# Minibinder recognition of a helix-turn-helix DNA binding domain protein

The target is a helix-turn-helix DNA binding domain protein from unclassified Zierdtviridae.

Target sequence: MTAPIQRPGLQTWKNAPRKPHRVMSLNVCVEPSSEGWAAYLTAYPSLDPIHVRSLDHVARAVRKHAADHTGRPIESYRIRKITVTIPRQES

Starting binder sequence: EEEEEEEEDEETVSYEKIASAILALLEKIAKGKGKNAKGRFTFEFDDGDDIVFIEVEFYELSPEAFKQLQKFLRKQARKNRIRFRLYREDQ

This is the structural model for those sequences.
């Protein structure tokens, strides 16, 4: 009687699942762009590429991009392969 | 200075930290002044816990930069479960 009684029905959001049911693997292709790097998800060819300024941001950025596209949590995605291609300069 | 202590969550992003460090070095080699590396850099991950395989093919790379990268990758392979293949396109 010293503490108020809390109703338990308002806490559903704090019990998020520990892990997604299935983790999807992403294959990523990266090319130079005028402002850094452009990363493409090969499984989603119609999805616009993501632009990052540094290669060390690619893995997280593409996982977030896939998660935003599908509406799933970022934990649903993992990187399987990153391929970076730097072509020869053209005249 | 420095100082972001990453104490956040090592369980889900450890492969991203290792991959990011290697990718950052590759970017410095690829875009460093006086060093012009062109090629294809492939990183494969197993379950997202380890970098399983790194393949680097250079179309252009100075011998100094090649030796620097080889030394770095050998050091990483001793500390982590990383296998790598590094070669230049012979000209």
């Amino acid at each position: 009687m010293t503490a108020p009684i809390q109703r338990p029905g308002l806490q559903t959001w704090k019990n998020a699942p520990r892990k997604p049911h299935r983790v999807m693997s992403l294959n990523v292709c990266v090319e130079p762009s005028s402002e850094g790097w452009a990363a493409y998800l090969t499984a989603y060819p119609s999805l616009d590429p993501i632009h990052v300024r540094s290669l060390d941001h690619v893995a997280r950025a593409v996982r977030k991009h896939a998660a935003d596209h599908t509406g799933r949590p970022i934990e649903s995605y993992r990187i399987r392969k990153i391929t970076v291609t730097i072509p020869r300069q053209e005249s | 200075e420095e100082e972001e202590e990453e104490e956040e969550d090592e369980e889900t992003v450890s492969y991203e930290k290792i991959a990011s460090a290697i990718l950052a070095l590759l970017e410095k080699i690829a875009k460093g002044k006086g060093k012009n590396a062109k090629g294809r850099f492939t990183f494969e991950f197993d379950d997202g816990d380890d970098i399983v395989f790194i393949e680097v093919e250079f179309y252009e790379l100075s011998p100094e930069a090649f030796k620097q990268l080889q030394k770095f990758l050998r050091k990483q392979a001793r500390k982590n479960r990383i296998r790598f293949r590094l070669y230049r396109e012979d000209q």

All structures and effects on binding described here are computed predictions, not laboratory measurements.

## Trial 1: Y15F/Y59F

The binding prediction for Y15F/Y59F is essentially no change from the starting design, which remains the baseline. Binder Y15, in helix 2, lies against target I79 and hydrogen-bonds to its backbone. Phenylalanine lacks the hydroxyl, loses that bond and rests on target R78 instead. Closer packing of binder F59 with target R88, and of binder A24 with target D56, may compensate.

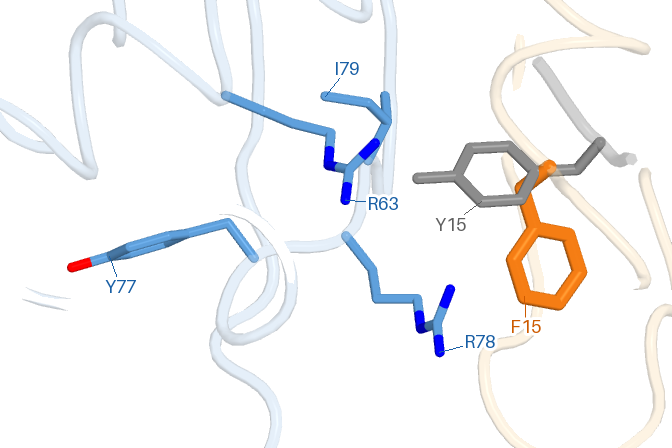
Y15F beside target R63, Y77, R78 and I79, with the old side chain gray, the new one orange and target residues blue. Throughout, dashed lines are the polar contacts of just the one model drawn; some don't hold up in repeat predictions, and the text doesn't count them.

## Trial 2: E27V/F45T

The modelled interface for E27V/F45T is likely worse than that of the baseline, and the pair is dropped. Binder E27, in helix 2, hydrogen-bonds to target W37 and the L55 backbone, while binder F45, in strand 1, covers target I79, R80 and I82. The variant cannot be placed reliably on the target. Losing either the carboxylate or the broad aromatic surface could be responsible.

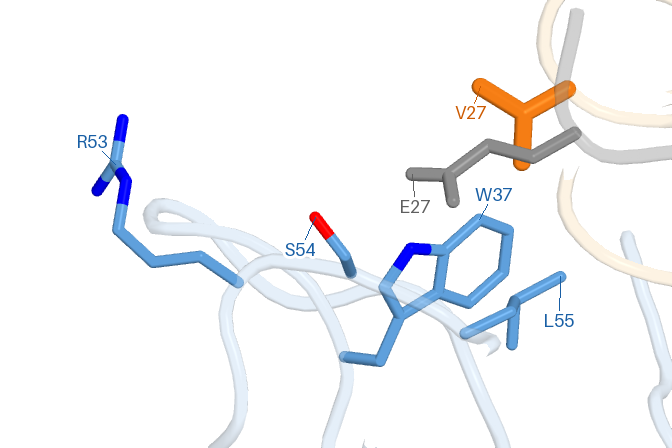
E27V near target W37, R53, S54 and L55, with the variant laid onto the baseline pose.

## Trial 3: V13Y/T42R

With V13Y/T42R, the complex is predicted to form about as readily, so the baseline stands. Binder position 13 has no lasting contact with the target in either form. Arginine at binder position 42 lies against target K81 as threonine does, despite the like charges. A salt bridge appears between binder D47 and target R80 without a net benefit.

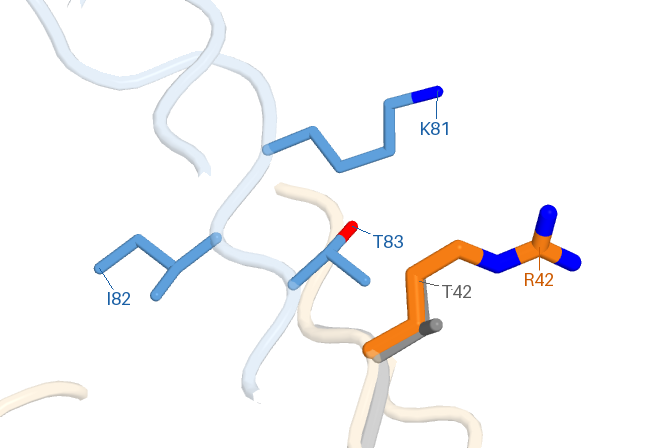
T42R beside target K81, I82 and T83.

## Trial 4: E16I/V52A

The E16I/V52A form of the binder is expected to grip the target about as tightly and is not kept. Isoleucine preserves binder E16's packing against target A59 and R63, but gives up the R60 contact and the salt bridge to R63. Binder position 52 stays outside the interface. The salt bridge therefore seems dispensable, as ion pairs that compete with water often are.

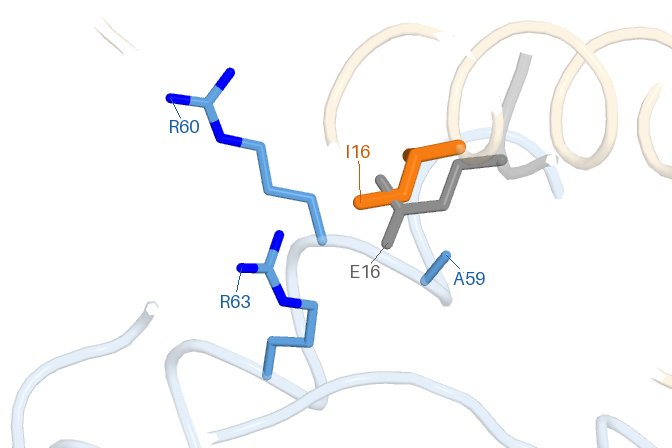
E16I beside target A59, R60 and R63.

## Trial 5: K38S/R40T

The K38S/R40T variant is predicted to bind the target far better and becomes the baseline. Local contacts explain little: binder S38, in a loop, meets target R88 as lysine does, and binder T40, in strand 1, only grazes target T83, V84 and T85.

The binder shifts, however. Its Y15 now hydrogen-bonds to the backbone of target L55 and rests against I82, while its E16 loses the salt bridge to target R63 and its S20 the bond to target D56. Removing two long, positive side chains near the target's R88 may let the strand settle more comfortably, although neither mutation can be credited alone.

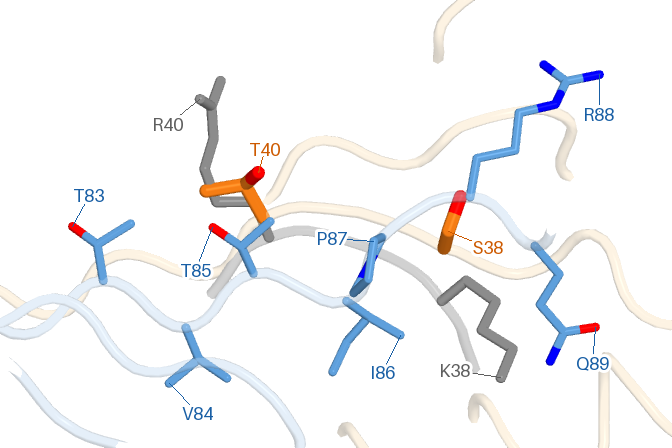
K38S/R40T along the target segment from T83 to Q89.

## Trial 6: K35L/S38I

Following K35L/S38I, predicted binding is sharply reduced, and both mutations are discarded. Binder position 35 loses a faint contact with target Q89, while binder I38 still meets target R88. The pose moves, separating binder Y15 from target L55 and I82. Hydrophobic side chains may be a poor match for this polar end of the site.

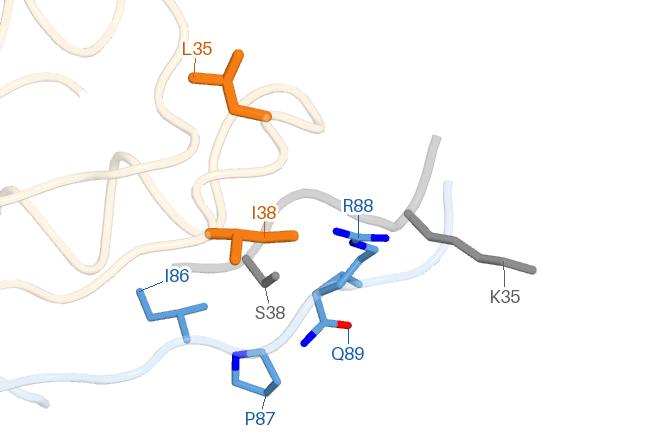
K35L/S38I near target I86, P87, R88 and Q89.

## Trial 7: E8I/F41L

The binding prediction for E8I/F41L is a gain, and both mutations join K38S/R40T in the baseline. Binder position 8, in helix 1, makes no stable target contact before or after. Binder L41 keeps the backbone hydrogen bond to target V84 but gives up the ring's packing against V84 and I86, and binder F45 loses a backbone bond to target R78. The contacts alone do not explain the gain; a smaller side chain at binder position 41 may fit the paired strands more easily.

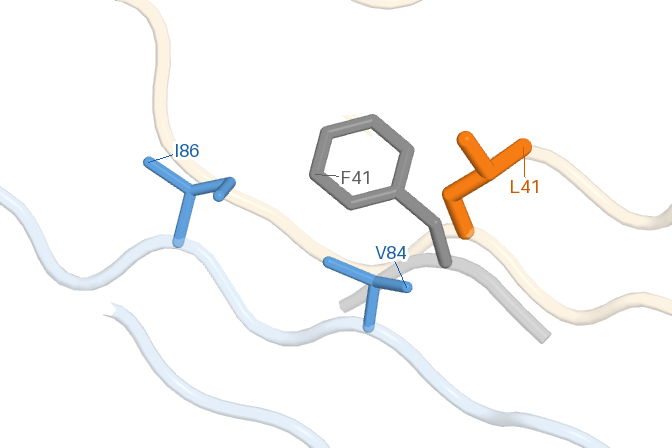
F41L beside target V84 and I86.

## Trial 8: T42I/F43L

The computed interface for T42I/F43L is likely poorer than that of the baseline, which is retained. Binder I42 reaches target T83 as well as K81, and binder L43 keeps the backbone bond to target I82. Yet the pose shifts, and binder Y15 leaves target L55 and I82. Recovering the salt bridge from binder E16 to target R63 does not make up the difference.

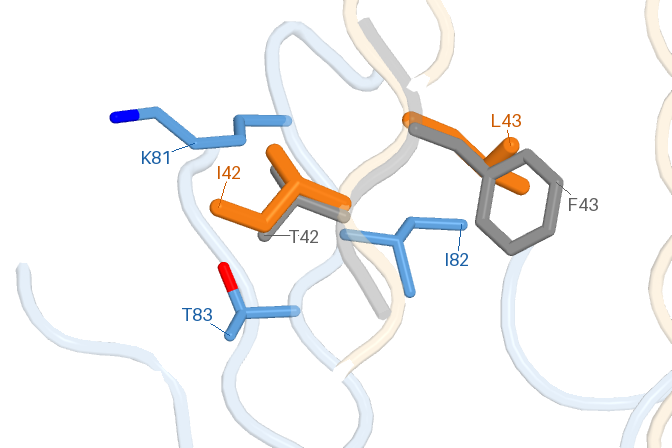
T42I/F43L beside target K81, I82 and T83.

## Trial 9: S20T/A30V

With S20T/A30V, the complex is expected to form less readily, so neither mutation is kept. Both enlarge helix 2 side chains and create contacts, binder T20 with target D56 and binder V30 with target I86. Meanwhile the binder moves and its F58 loses target I86. The added bulk may displace packing that is worth more than the new contacts.

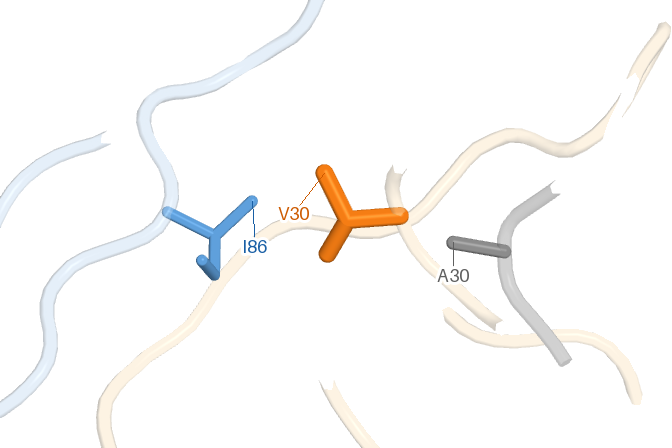
A30V beside target I86, with the earlier binder laid onto the new pose.

## Trial 10: E6Y/E11N

The E6Y/E11N form is predicted to hold the target about as tightly, leaving the baseline unchanged. Neither of these helix 1 glutamates engages the target. After mutation, binder Y6 merely brushes target R60 and binder N11 remains clear, consistent with a peripheral role for this helix.

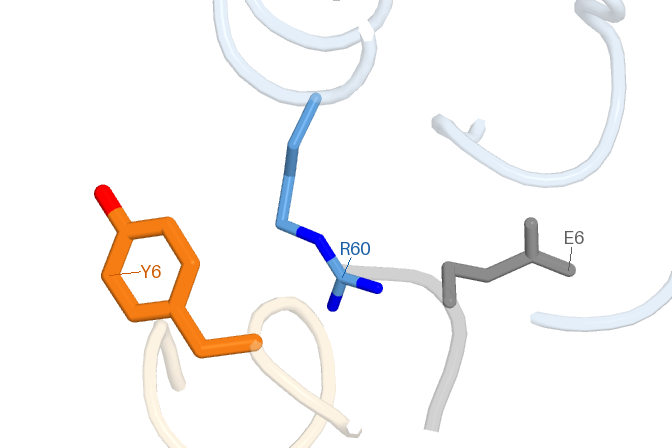
E6Y near target R60, with the earlier binder superimposed on the new pose.

## Trial 11: L41F/E60Y

The L41F/E60Y variant binds the target far worse in the prediction and is set aside. Restoring binder F41 restores packing against target V84 and I86, but the pose shifts and binder Y15 loses its bond to target L55. Binder Y60 also lacks the glutamate's slight contact with target R88. The result fits a preference for leucine at binder position 41, though E60Y may share the cost.

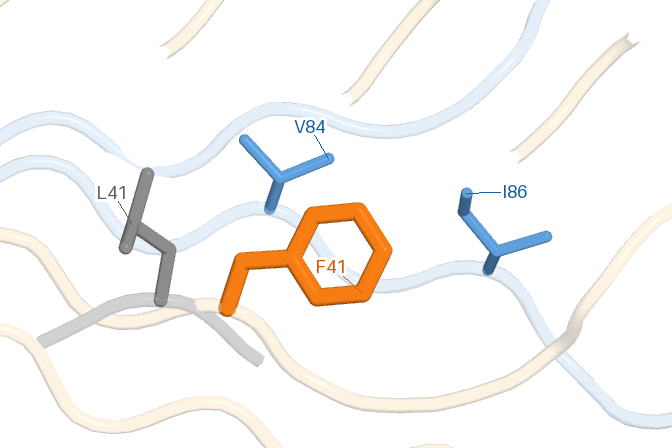
L41F beside target V84 and I86, with the earlier binder laid onto the new pose.

## Trial 12: E5N/F45R

Following E5N/F45R, computed binding is greatly reduced, and the baseline stands. No dependable arrangement of the complex emerges. In the baseline, binder E5 lies outside the interface, whereas binder F45 rests on target I79 and I82. Placing a charge against these isoleucines is the likelier cause, and E27V/F45T likewise loses a reliable pose while removing this ring.

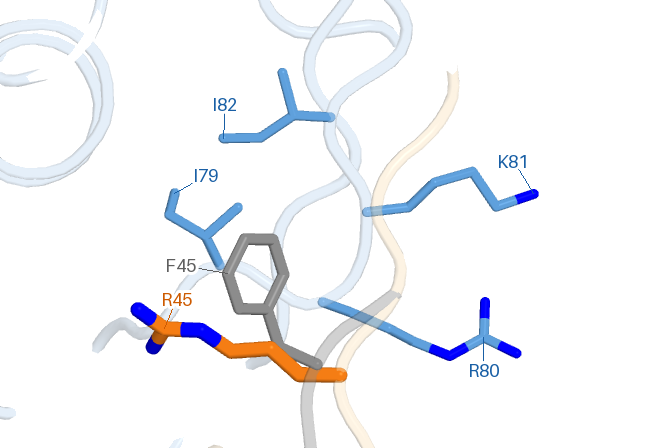
F45R with target I79, R80, K81 and I82.

## Trial 13: E7L/F43L

The binding prediction for E7L/F43L is a loss, and the pair is dropped. Binder position 7 has no steady target partner in either form. Binder L43 retains its backbone bond to target I82, but binder Y15 again parts from target L55 and I82. Since both F43L variants show this shift, the ring probably helps position helix 2.

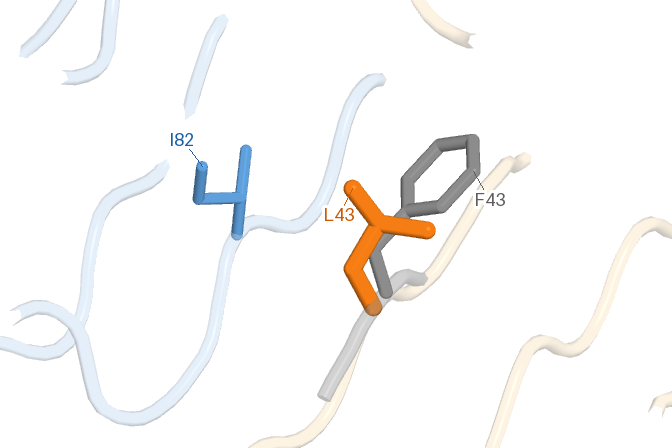
F43L beside target I82.

## Trial 14: T40W/L41Y

The modelled interface for T40W/L41Y is likely far worse than that of the baseline, so neither mutation carries forward. Binder position 40 loses its packing against target T83, and position 41 its backbone bond to target V84. The binder adopts a different pose, suggesting that the original strand pairing cannot accommodate one or both large rings.

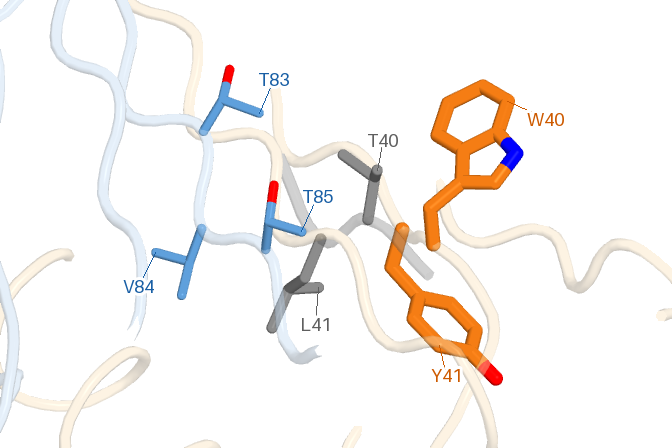
T40W/L41Y with target T83, V84 and T85.

## Trial 15: E2K/Y15K

With E2K/Y15K, the complex is predicted to form less readily, and the baseline is kept. Binder position 2 stays out of contact. Binder K15 reproduces neither the tyrosine's hydrogen bond to the target L55 backbone nor its packing against I82, which probably explains the loss. New contacts of binder L23 with target L55 and binder F43 with target I82 do not compensate.

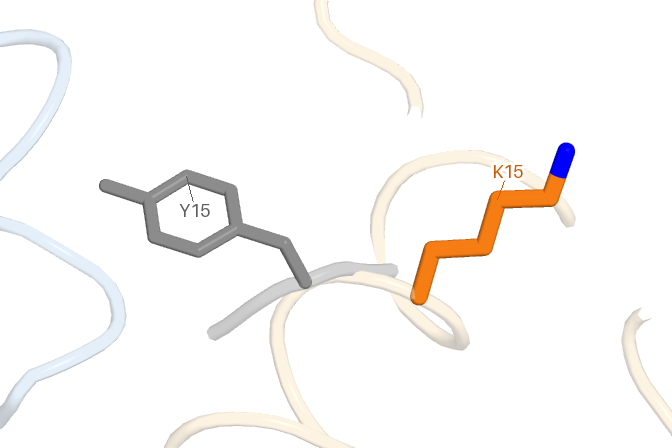
Y15K, with the earlier binder laid onto the new pose and no target residue close enough to draw.

## Trial 16: F43D/D49Y

The F43D/D49Y form is expected to grip the target far less tightly and is discarded. Its placement is too uncertain to assign contacts. Aspartate at binder position 43 puts a charge opposite hydrophobic target I82 and is poorly suited to a β-strand. That seems more damaging than altering binder D49, which only skims target R78, though the effects are not separated.

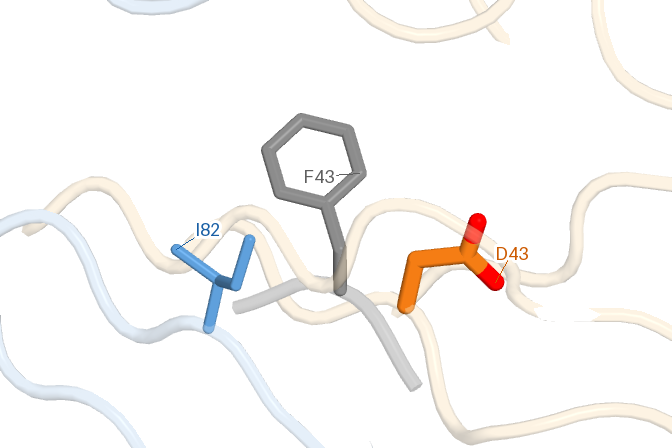
F43D beside target I82, with the variant laid onto the baseline pose.

## Trial 17: E7N/E10I

The E7N/E10I variant is predicted to bind about as well, and the baseline is unchanged. Neither helix 1 position holds a target contact before or after mutation. Binder F45 regains a backbone hydrogen bond to target R78, with no evident advantage.

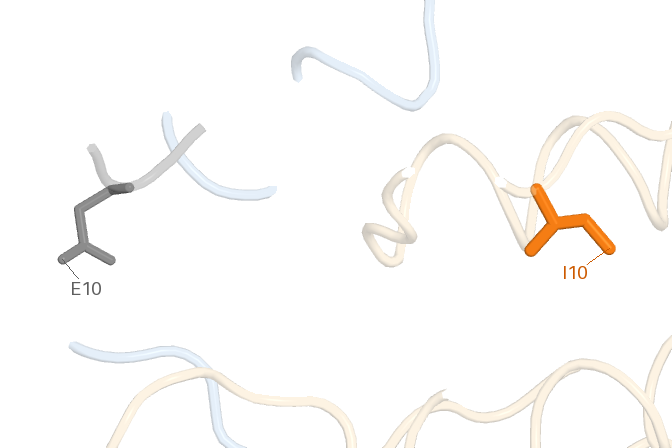
E10I, with the earlier binder laid onto the new pose and no target residue near enough to show.

## Trial 18: E11Y/L41Y

Following E11Y/L41Y, predicted binding is strongly reduced, and the pair is dropped. Binder Y41 keeps the backbone bond to target V84 and adds packing against V84 and I86, yet the binder takes a different pose. Binder position 11 makes no stable target contact. As both L41Y variants change pose, the bulky ring is the likelier cause.

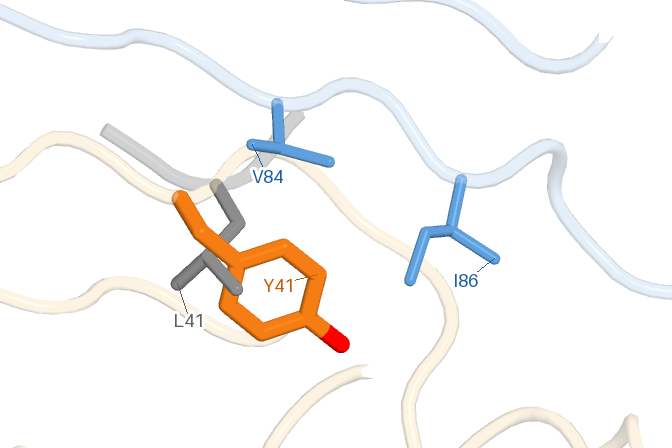
L41Y beside target V84 and I86.

## The resulting design and what the target favors

The best design is the trial 7 baseline, carrying E8I/K38S/R40T/F41L. It is predicted to bind far better than the starting design, with moderate confidence in the modelled interface.

Final binder sequence: EEEEEEEIDEETVSYEKIASAILALLEKIAKGKGKNASGTLTFEFDDGDDIVFIEVEFYELSPEAFKQLQKFLRKQARKNRIRFRLYREDQ

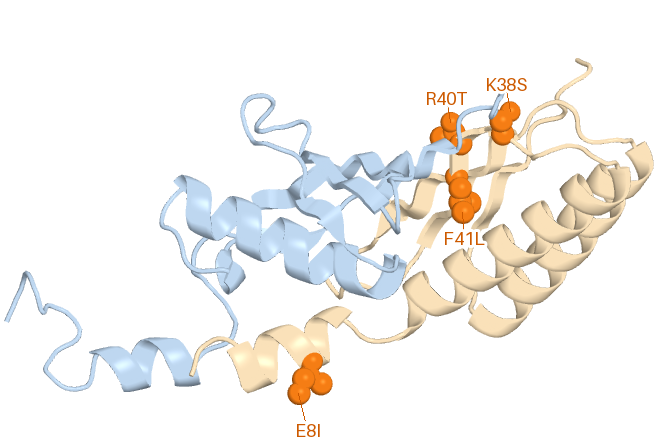
The whole final complex, with the target pale blue, the binder pale orange and side chains that differ from the start as orange spheres.

The predictions favor a binder that pairs a strand with the target's own: binder G39, L41, F43 and F45 form backbone hydrogen bonds with target I86, V84, I82 and R80, respectively. Along this binder segment they favor small polar residues at 38 and 40, leucine at 41, and phenylalanine at 43 and 45, near the hydrophobic patch of target I79 and I82. Binder Y15 supplies both a ring for target I82 and a hydrogen bond to the L55 backbone. Supporting contacts join binder E16 to target L55 and D56, binder L23 to target W37, and binder F58 to target I86.

The predictions disfavor aromatic residues at binder position 41, smaller or charged replacements at 43 and 45, and lysine at 15. Hydrophobic residues at 35 and 38 together, or added bulk at 20 and 30 together, also fare poorly, while helix 1 appears comparatively tolerant. Because every mutation comes with a partner, these preferences remain inferences. Overall, the predictions favor preserving the seating of strand 1 and binder Y15 over adding contacts that disturb it.